Researcher: The target is a bacterial DUF4398 domain-containing protein. The site is a helical surface where aromatic and aliphatic side chains lie among lysines and glutamates, and the binder is an 89-residue minibinder.

Target sequence: MKKLTVLVSVAGALAACGPVKSTANILDAEVQIQAARTAGADKLAPFEWTAANLYLDKAREEVGYSDYQAGVDFAVKASRFANEAREKAMSVSGSSDTGERTPNP

Starting binder: MDKEEFLRIMRFHLEAIEYFPDDYEEIARIIFEAIIKSEPEKEEKYRKLFEKALEILEKGYEEYLEEGEYDEEELMEEFEEVWEEVFGE

The predicted pose of the binder on its target:
Amino acid sequence: MKKLTVLVSVAGALAACGPVKSTANILDAEVQIQAARTAGADKLAPFEWTAANLYLDKAREEVGYSDYQAGVDFAVKASRFANEAREKAMSVSGSSDTGERTPNP
Amino acid sequence: MDKEEFLRIMRFHLEAIEYFPDDYEEIARIIFEAIIKSEPEKEEKYRKLFEKALEILEKGYEEYLEEGEYDEEELMEEFEEVWEEVFGE
Repeated sequence: MKKLTVLVSVAGALAACGPVKSTANILDAEVQIQAARTAGADKLAPFEWTAANLYLDKAREEVGYSDYQAGVDFAVKASRFANEAREKAMSVSGSSDTGERTPNP
Repeated sequence: MDKEEFLRIMRFHLEAIEYFPDDYEEIARIIFEAIIKSEPEKEEKYRKLFEKALEILEKGYEEYLEEGEYDEEELMEEFEEVWEEVFGE
């Protein structure tokens, strides 16, 4: 099989994709932070909310220094805390009697 | 905030020493003020707790600067001790 050749071509693209990966993870963190804010996490889950924003800011800073691996790592942490913030906020503000076709948290 | 949640938050702040060495103290102060704001009835006890927690974080930072790492288990035990001192378990 030519899997090694394909991997080399993909690896070449991946070596050039550090900024793309870090950008994608930062965008995901931003989306999850906005979802957490919509759930009220800035009031209802202040630790998780603050940690998420701090890791997002750190991710952006590391990307600014072209440390794209650190940018990915921090953005992933930001997303994790944002999700925890959202879940805690939804749990505290009450179970959804008003659920529609919403997924389970 | 109960003891388990406090310890989880402190573990985050120990990690912040490694990941945000120039900013770990400011990060801690921001989060601590947010917690106090969310539970203002406990402000006096929280300020005592967090003042001691900052001293422990500074200890961890100094170990990190000198040795490239800190003793997480030891520092977490210190955080638990200050919680018990302030809240009486």

How should I read the outcomes?

Modeller: Every structure and ranking expresses how a predictive model sees the interface, and none is a laboratory measurement.

Researcher: The first round is Phe12Met, in the binder's first helix. Phe12 rests against target Phe47, Ala51, Tyr55 and Phe81. What happens?

Modeller: It ranks far lower than the start, and the binder has no reliable placement. A flexible methionine probably cannot replace a broad ring among these aromatic residues.

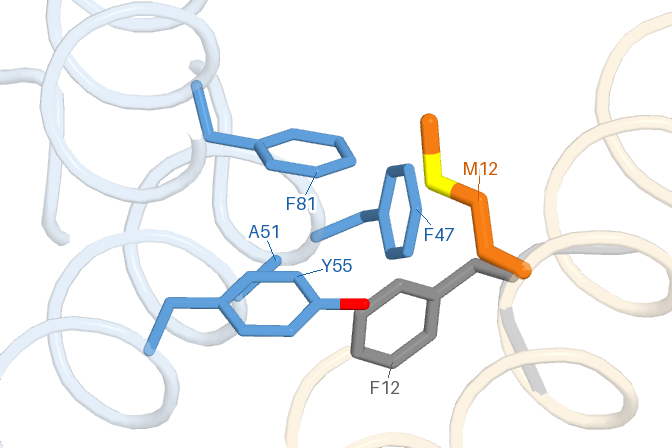
Phe12Met laid onto the earlier pose, with the old side chain gray, the new one orange, and target Phe47, Ala51, Tyr55 and Phe81 blue. These views use one predicted model apiece and draw its polar contacts as dashes; the text follows the consensus of the predictions, so the two can differ.

Researcher: And Phe12Leu, at that same patch?

Modeller: Leucine comes out far behind in the prediction, with the pose uncertain. Being hydrophobic seems insufficient here.

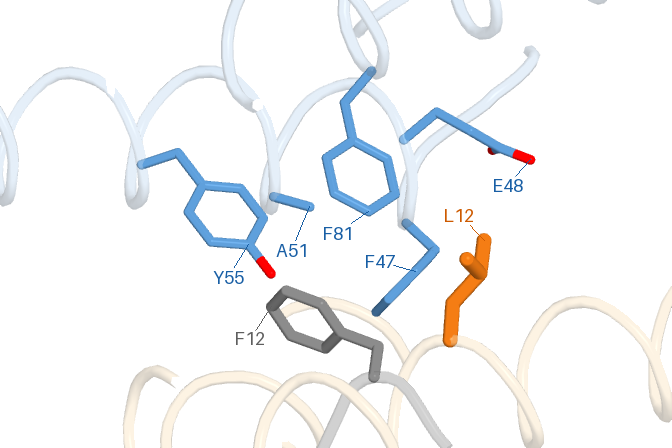
Phe12Leu with target Phe47, Ala51, Tyr55 and Phe81.

Researcher: In the first helix, binder Glu5 forms a salt bridge with target Lys88 but sits near the like charge of target Glu48. What about Glu5Leu?

Modeller: That ranks far lower, without a dependable pose. Losing the salt bridge may cost more than easing the repulsion gains.

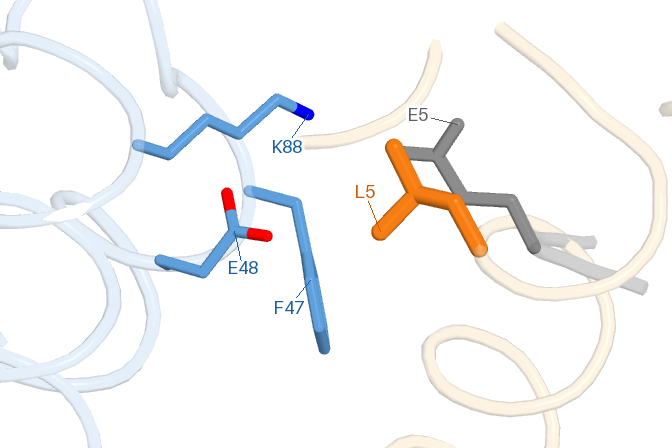
Glu5Leu with target Phe47, Glu48 and Lys88.

Researcher: Glu5Ser puts a small polar group by those two charges. How does it fare?

Modeller: It also comes out far behind, and its placement is unclear. Polarity apparently does not substitute for the negative charge.

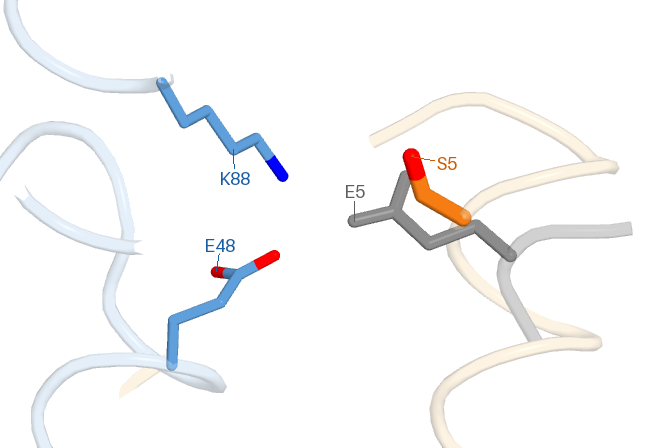
Glu5Ser with target Glu48 and Lys88.

Researcher: Next is Arg8Leu, also in the first helix. Arg8 lies against target Phe47 and pairs with target Glu48 and Glu84, close to the positive Lys88.

Modeller: The variant ranks far lower and cannot be positioned with confidence. Leucine can offer nonpolar contact but no salt bridges, which likely matters beside two glutamates.

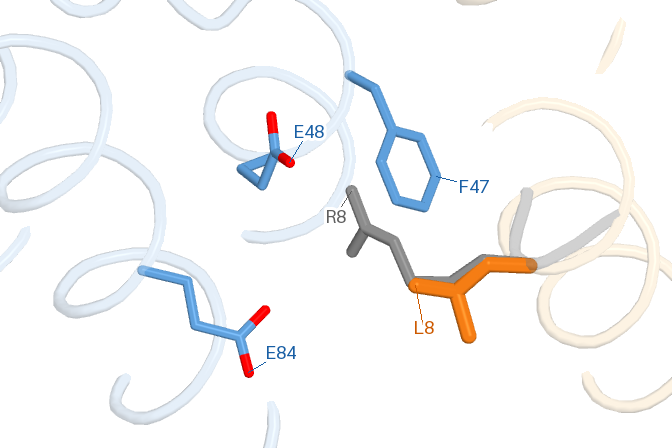
Arg8Leu laid onto the earlier pose, with target Phe47, Glu48 and Glu84.

Researcher: In the second helix, binder Ile27 touches target Leu54. What does Ile27Leu do?

Modeller: It comes out behind, with no trustworthy pose. The two side chains differ only in branching, so the position may be sensitive to shape.

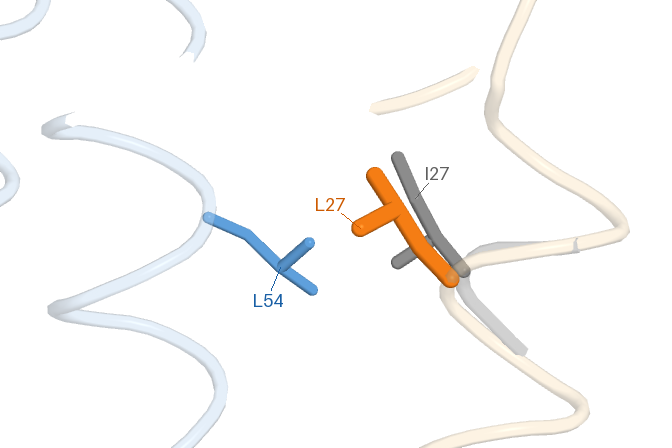
Ile27Leu laid onto the earlier pose, with target Leu54.

Researcher: Binder Phe20, in the loop between those helices, leans on target Tyr55 and Lys58. What about Phe20Arg?

Modeller: Arginine ranks lower, and the docking is uncertain. Removing a ring and bringing a positive charge near target Lys58 could both contribute.

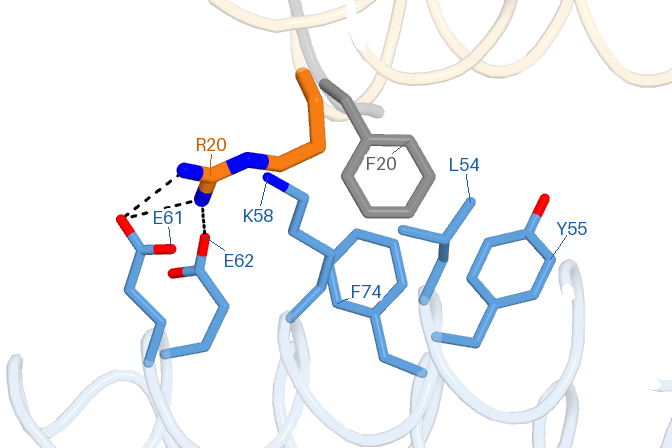
Phe20Arg with target Tyr55, Lys58, Glu61, Glu62 and Phe74.

Researcher: Tyr19Gln changes the end of the first helix, where Tyr19 contacts target Phe74 and Lys77.

Modeller: It comes out far ahead in the prediction and replaces the start as the running best. Gln19 hydrogen-bonds to target Tyr55 and Lys77. Elsewhere, binder Asp23 gains a salt bridge with target Lys58 and binder Ser38 meets target Pro46, while binder Arg8 loses its bridge to target Glu84. The slimmer amide may suit these polar groups and let the binder settle more favorably.

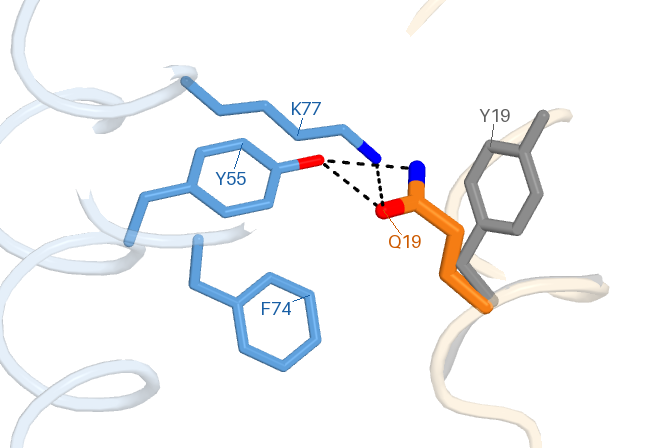
Tyr19Gln, with the old binder laid onto the new pose, beside target Tyr55, Phe74 and Lys77.

Researcher: With Gln19 carried forward, Glu5Leu comes up again. Glu5 still pairs with target Lys88, near target Glu48.

Modeller: It ranks far lower than the running best, again with no reliable placement. The charge appears to matter in this background too.

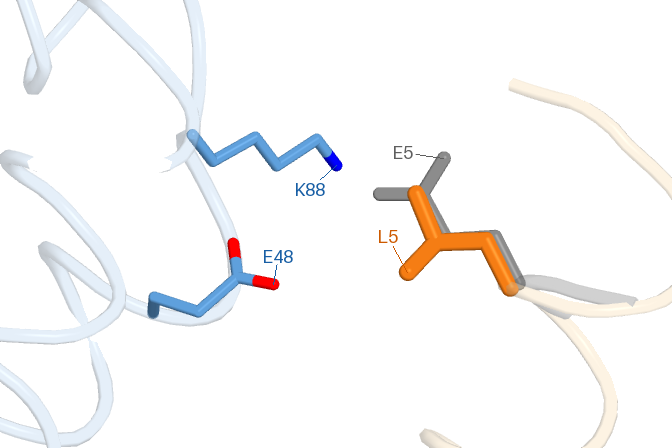
Glu5Leu laid onto the earlier pose, with target Glu48 and Lys88.

Researcher: And Ile27Leu in this background, where Ile27 still touches target Leu54?

Modeller: That comes out far behind. Leucine reaches target Leu54 as well, so the contacts do not explain the drop.

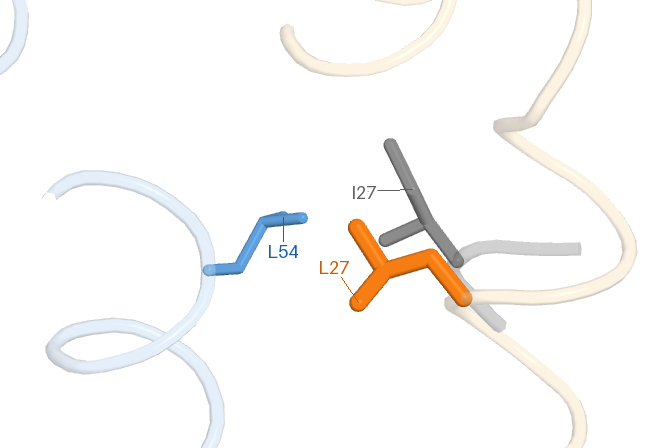
Ile27Leu with target Leu54.

Researcher: Asp22Leu changes a loop residue that has no consistent contact with the target. What is the result?

Modeller: It ranks higher and joins Gln19 in the running best. Leu22 makes no lasting contact either, which leaves the reason for the gain open.

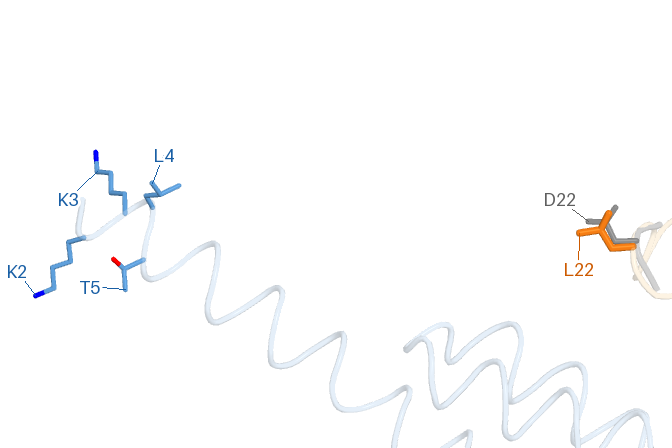
Asp22Leu with target Lys2, Lys3, Leu4 and Thr5.

Researcher: Binder Ala16, in the first helix, also lacks a regular partner on the target. How about Ala16Met?

Modeller: Methionine comes out ahead and is carried forward. It grazes target Leu54 and Tyr55, and packing against that leucine shifts from binder Ile31 to Ile27. The longer side chain may fill spare room, although its own contacts are light.

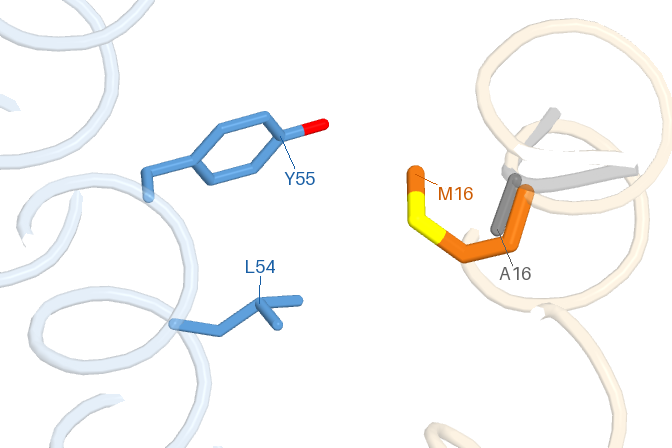
Ala16Met with target Leu54 and Tyr55.

Researcher: In the second helix, binder Ala34 just brushes target Pro46 and Thr50. What does Ala34Ile give?

Modeller: A design that ranks lower. Ile34 sits against target Thr50, binder Met16 packs against target Tyr55, and binder Arg8 regains its bridge to target Glu84. Despite those additions, the extra bulk may disturb how the helix lies on the target.

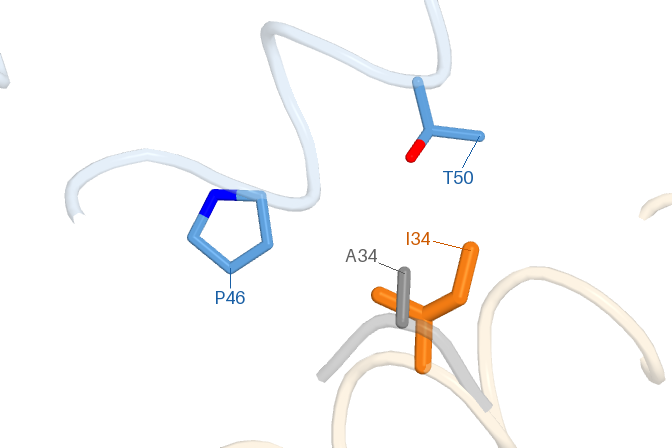
Ala34Ile with target Pro46 and Thr50.

Researcher: Phe12Tyr adds a hydroxyl to the ring that contacts target Phe47, Ala51, Tyr55 and Phe81.

Modeller: It comes out far behind in the prediction. Tyr12 keeps only target Phe47 and Phe81. Binder Arg8 also stops packing against target Phe47, as does binder Gln19 against target Tyr55. The hydroxyl probably fits poorly in this largely nonpolar patch.

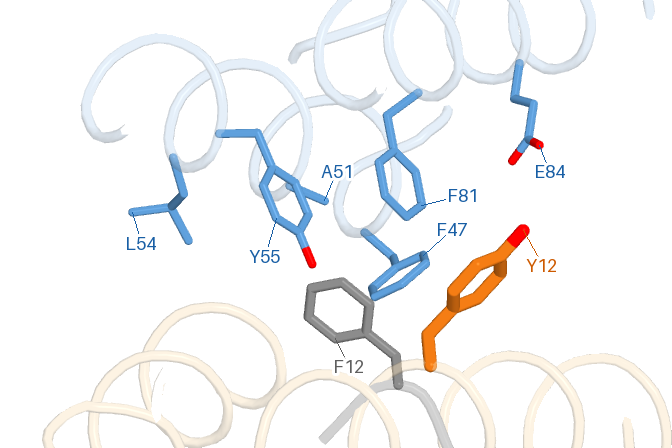
Phe12Tyr with target Phe47, Ala51, Tyr55 and Phe81.

Researcher: What about Phe12His, starting from those same four contacts?

Modeller: Histidine ranks far lower. It touches target Phe47, Tyr55 and Phe81 and hydrogen-bonds to that tyrosine, but the binder shifts. Binder Met16 and Phe20 now meet target Lys77, and binder Glu26 pairs with target Lys58. Target Tyr55 loses its hydrogen bond to binder Gln19 and its packing with both Gln19 and Phe20. Taken together, the substitutions suggest that position 12 needs a ring that is also nonpolar.

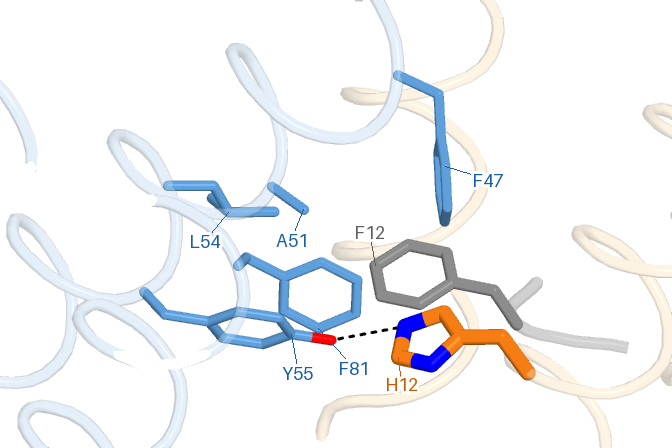
Phe12His with target Phe47, Ala51, Tyr55 and Phe81.

Researcher: Ala34Leu returns to the alanine that lightly touches target Pro46 and Thr50. How does it compare?

Modeller: It comes out far behind the running best. Like isoleucine, leucine contacts target Thr50, with the same gains at binder Arg8 and Met16. Both larger residues rank below alanine, which suggests that room is limited.

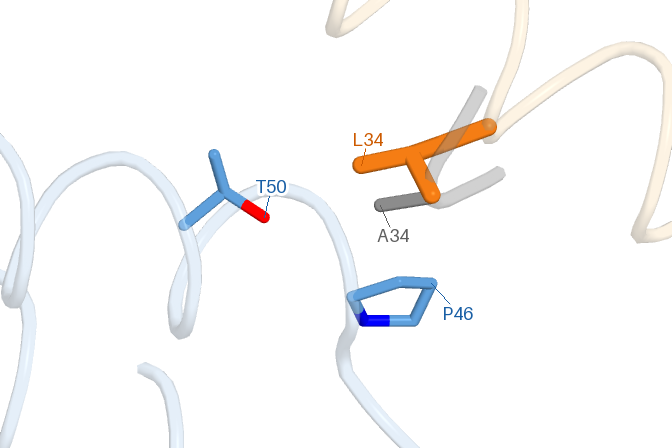
Ala34Leu with target Pro46 and Thr50.

Researcher: Binder Ile31, in the second helix, rests on target Phe47 and Thr50. What happens with Ile31Phe?

Modeller: The mutation ranks lower. The ring keeps both partners and adds target Ala51 and Leu54, so lost contact is not the explanation. It may crowd the interface.

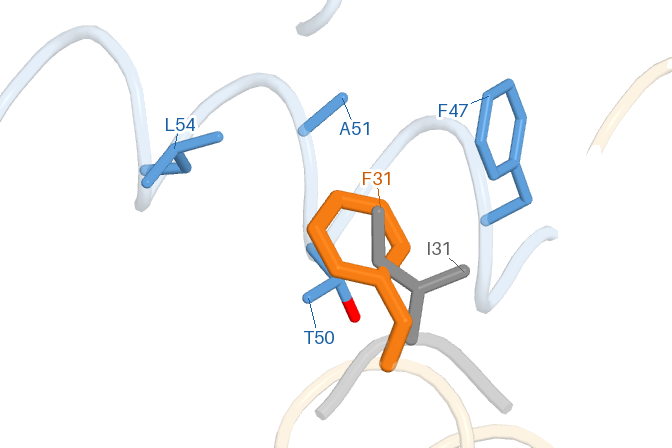
Ile31Phe with target Phe47, Thr50, Ala51 and Leu54.

Researcher: And Glu5Thr, where Glu5 bridges to target Lys88 beside target Glu48?

Modeller: Threonine comes out far behind. It has no stable target contact, and binder Gln19 and Phe20 lose their packing against target Tyr55, although binder Arg8 recovers its bridge to target Glu84. Leucine, serine and threonine all remove the charge, which points to the Lys88 salt bridge as the likely common loss.

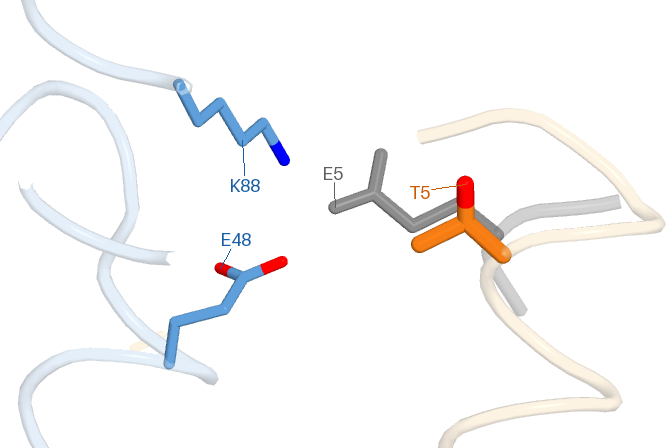
Glu5Thr with target Glu48 and Lys88.

Researcher: Which design is best overall?

Modeller: Tyr19Gln/Asp22Leu/Ala16Met, which ranks far higher than the start and has a confidently predicted interface.

Its sequence is: MDKEEFLRIMRFHLEMIEQFPLDYEEIARIIFEAIIKSEPEKEEKYRKLFEKALEILEKGYEEYLEEGEYDEEELMEEFEEVWEEVFGE

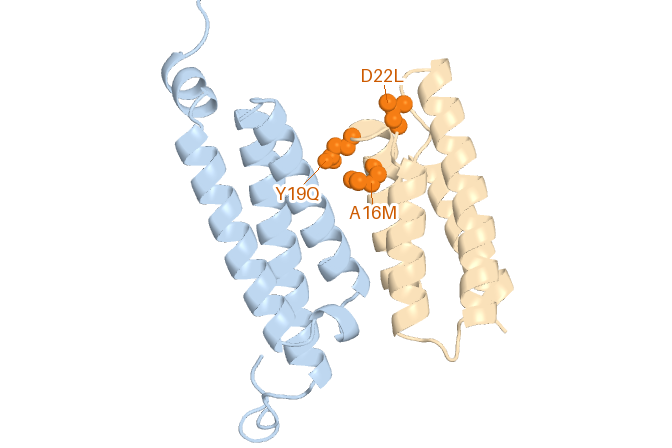
The final complex, with the target pale blue, the binder pale orange, and the Tyr19Gln/Asp22Leu/Ala16Met side chains as orange spheres.

Researcher: So what does this target want from a binder?

Modeller: The predictions favor phenylalanine at binder position 12, set against target Phe47, Ala51, Tyr55 and Phe81. Binder isoleucines extend that nonpolar contact: Ile9 on target Phe47, Ile27 on target Leu54, and Ile31 on target Phe47 and Thr50. In the final design, binder Phe20 covers target Tyr55, Lys58 and Phe74, and binder Ser38 meets target Pro46.

Around this core they favor complementary charges, with binder Glu5, Arg8 and Asp23 pairing with target Lys88, Glu48 and Lys58 respectively. Glutamine at binder position 19 gives the largest gain, and its hydrogen bond to target Tyr55 persists in the final design. Methionine at 16 and leucine at 22 also help, the latter for no reason the contacts reveal.

They disfavor replacing binder Phe12 with an aliphatic chain or a more polar ring, neutralizing positions 5 or 8, putting arginine at 20 or leucine at 27, and enlarging 31 or 34. Added contacts alone are a poor guide, since the bulkier residues at 31 and 34 gain them and still rank lower.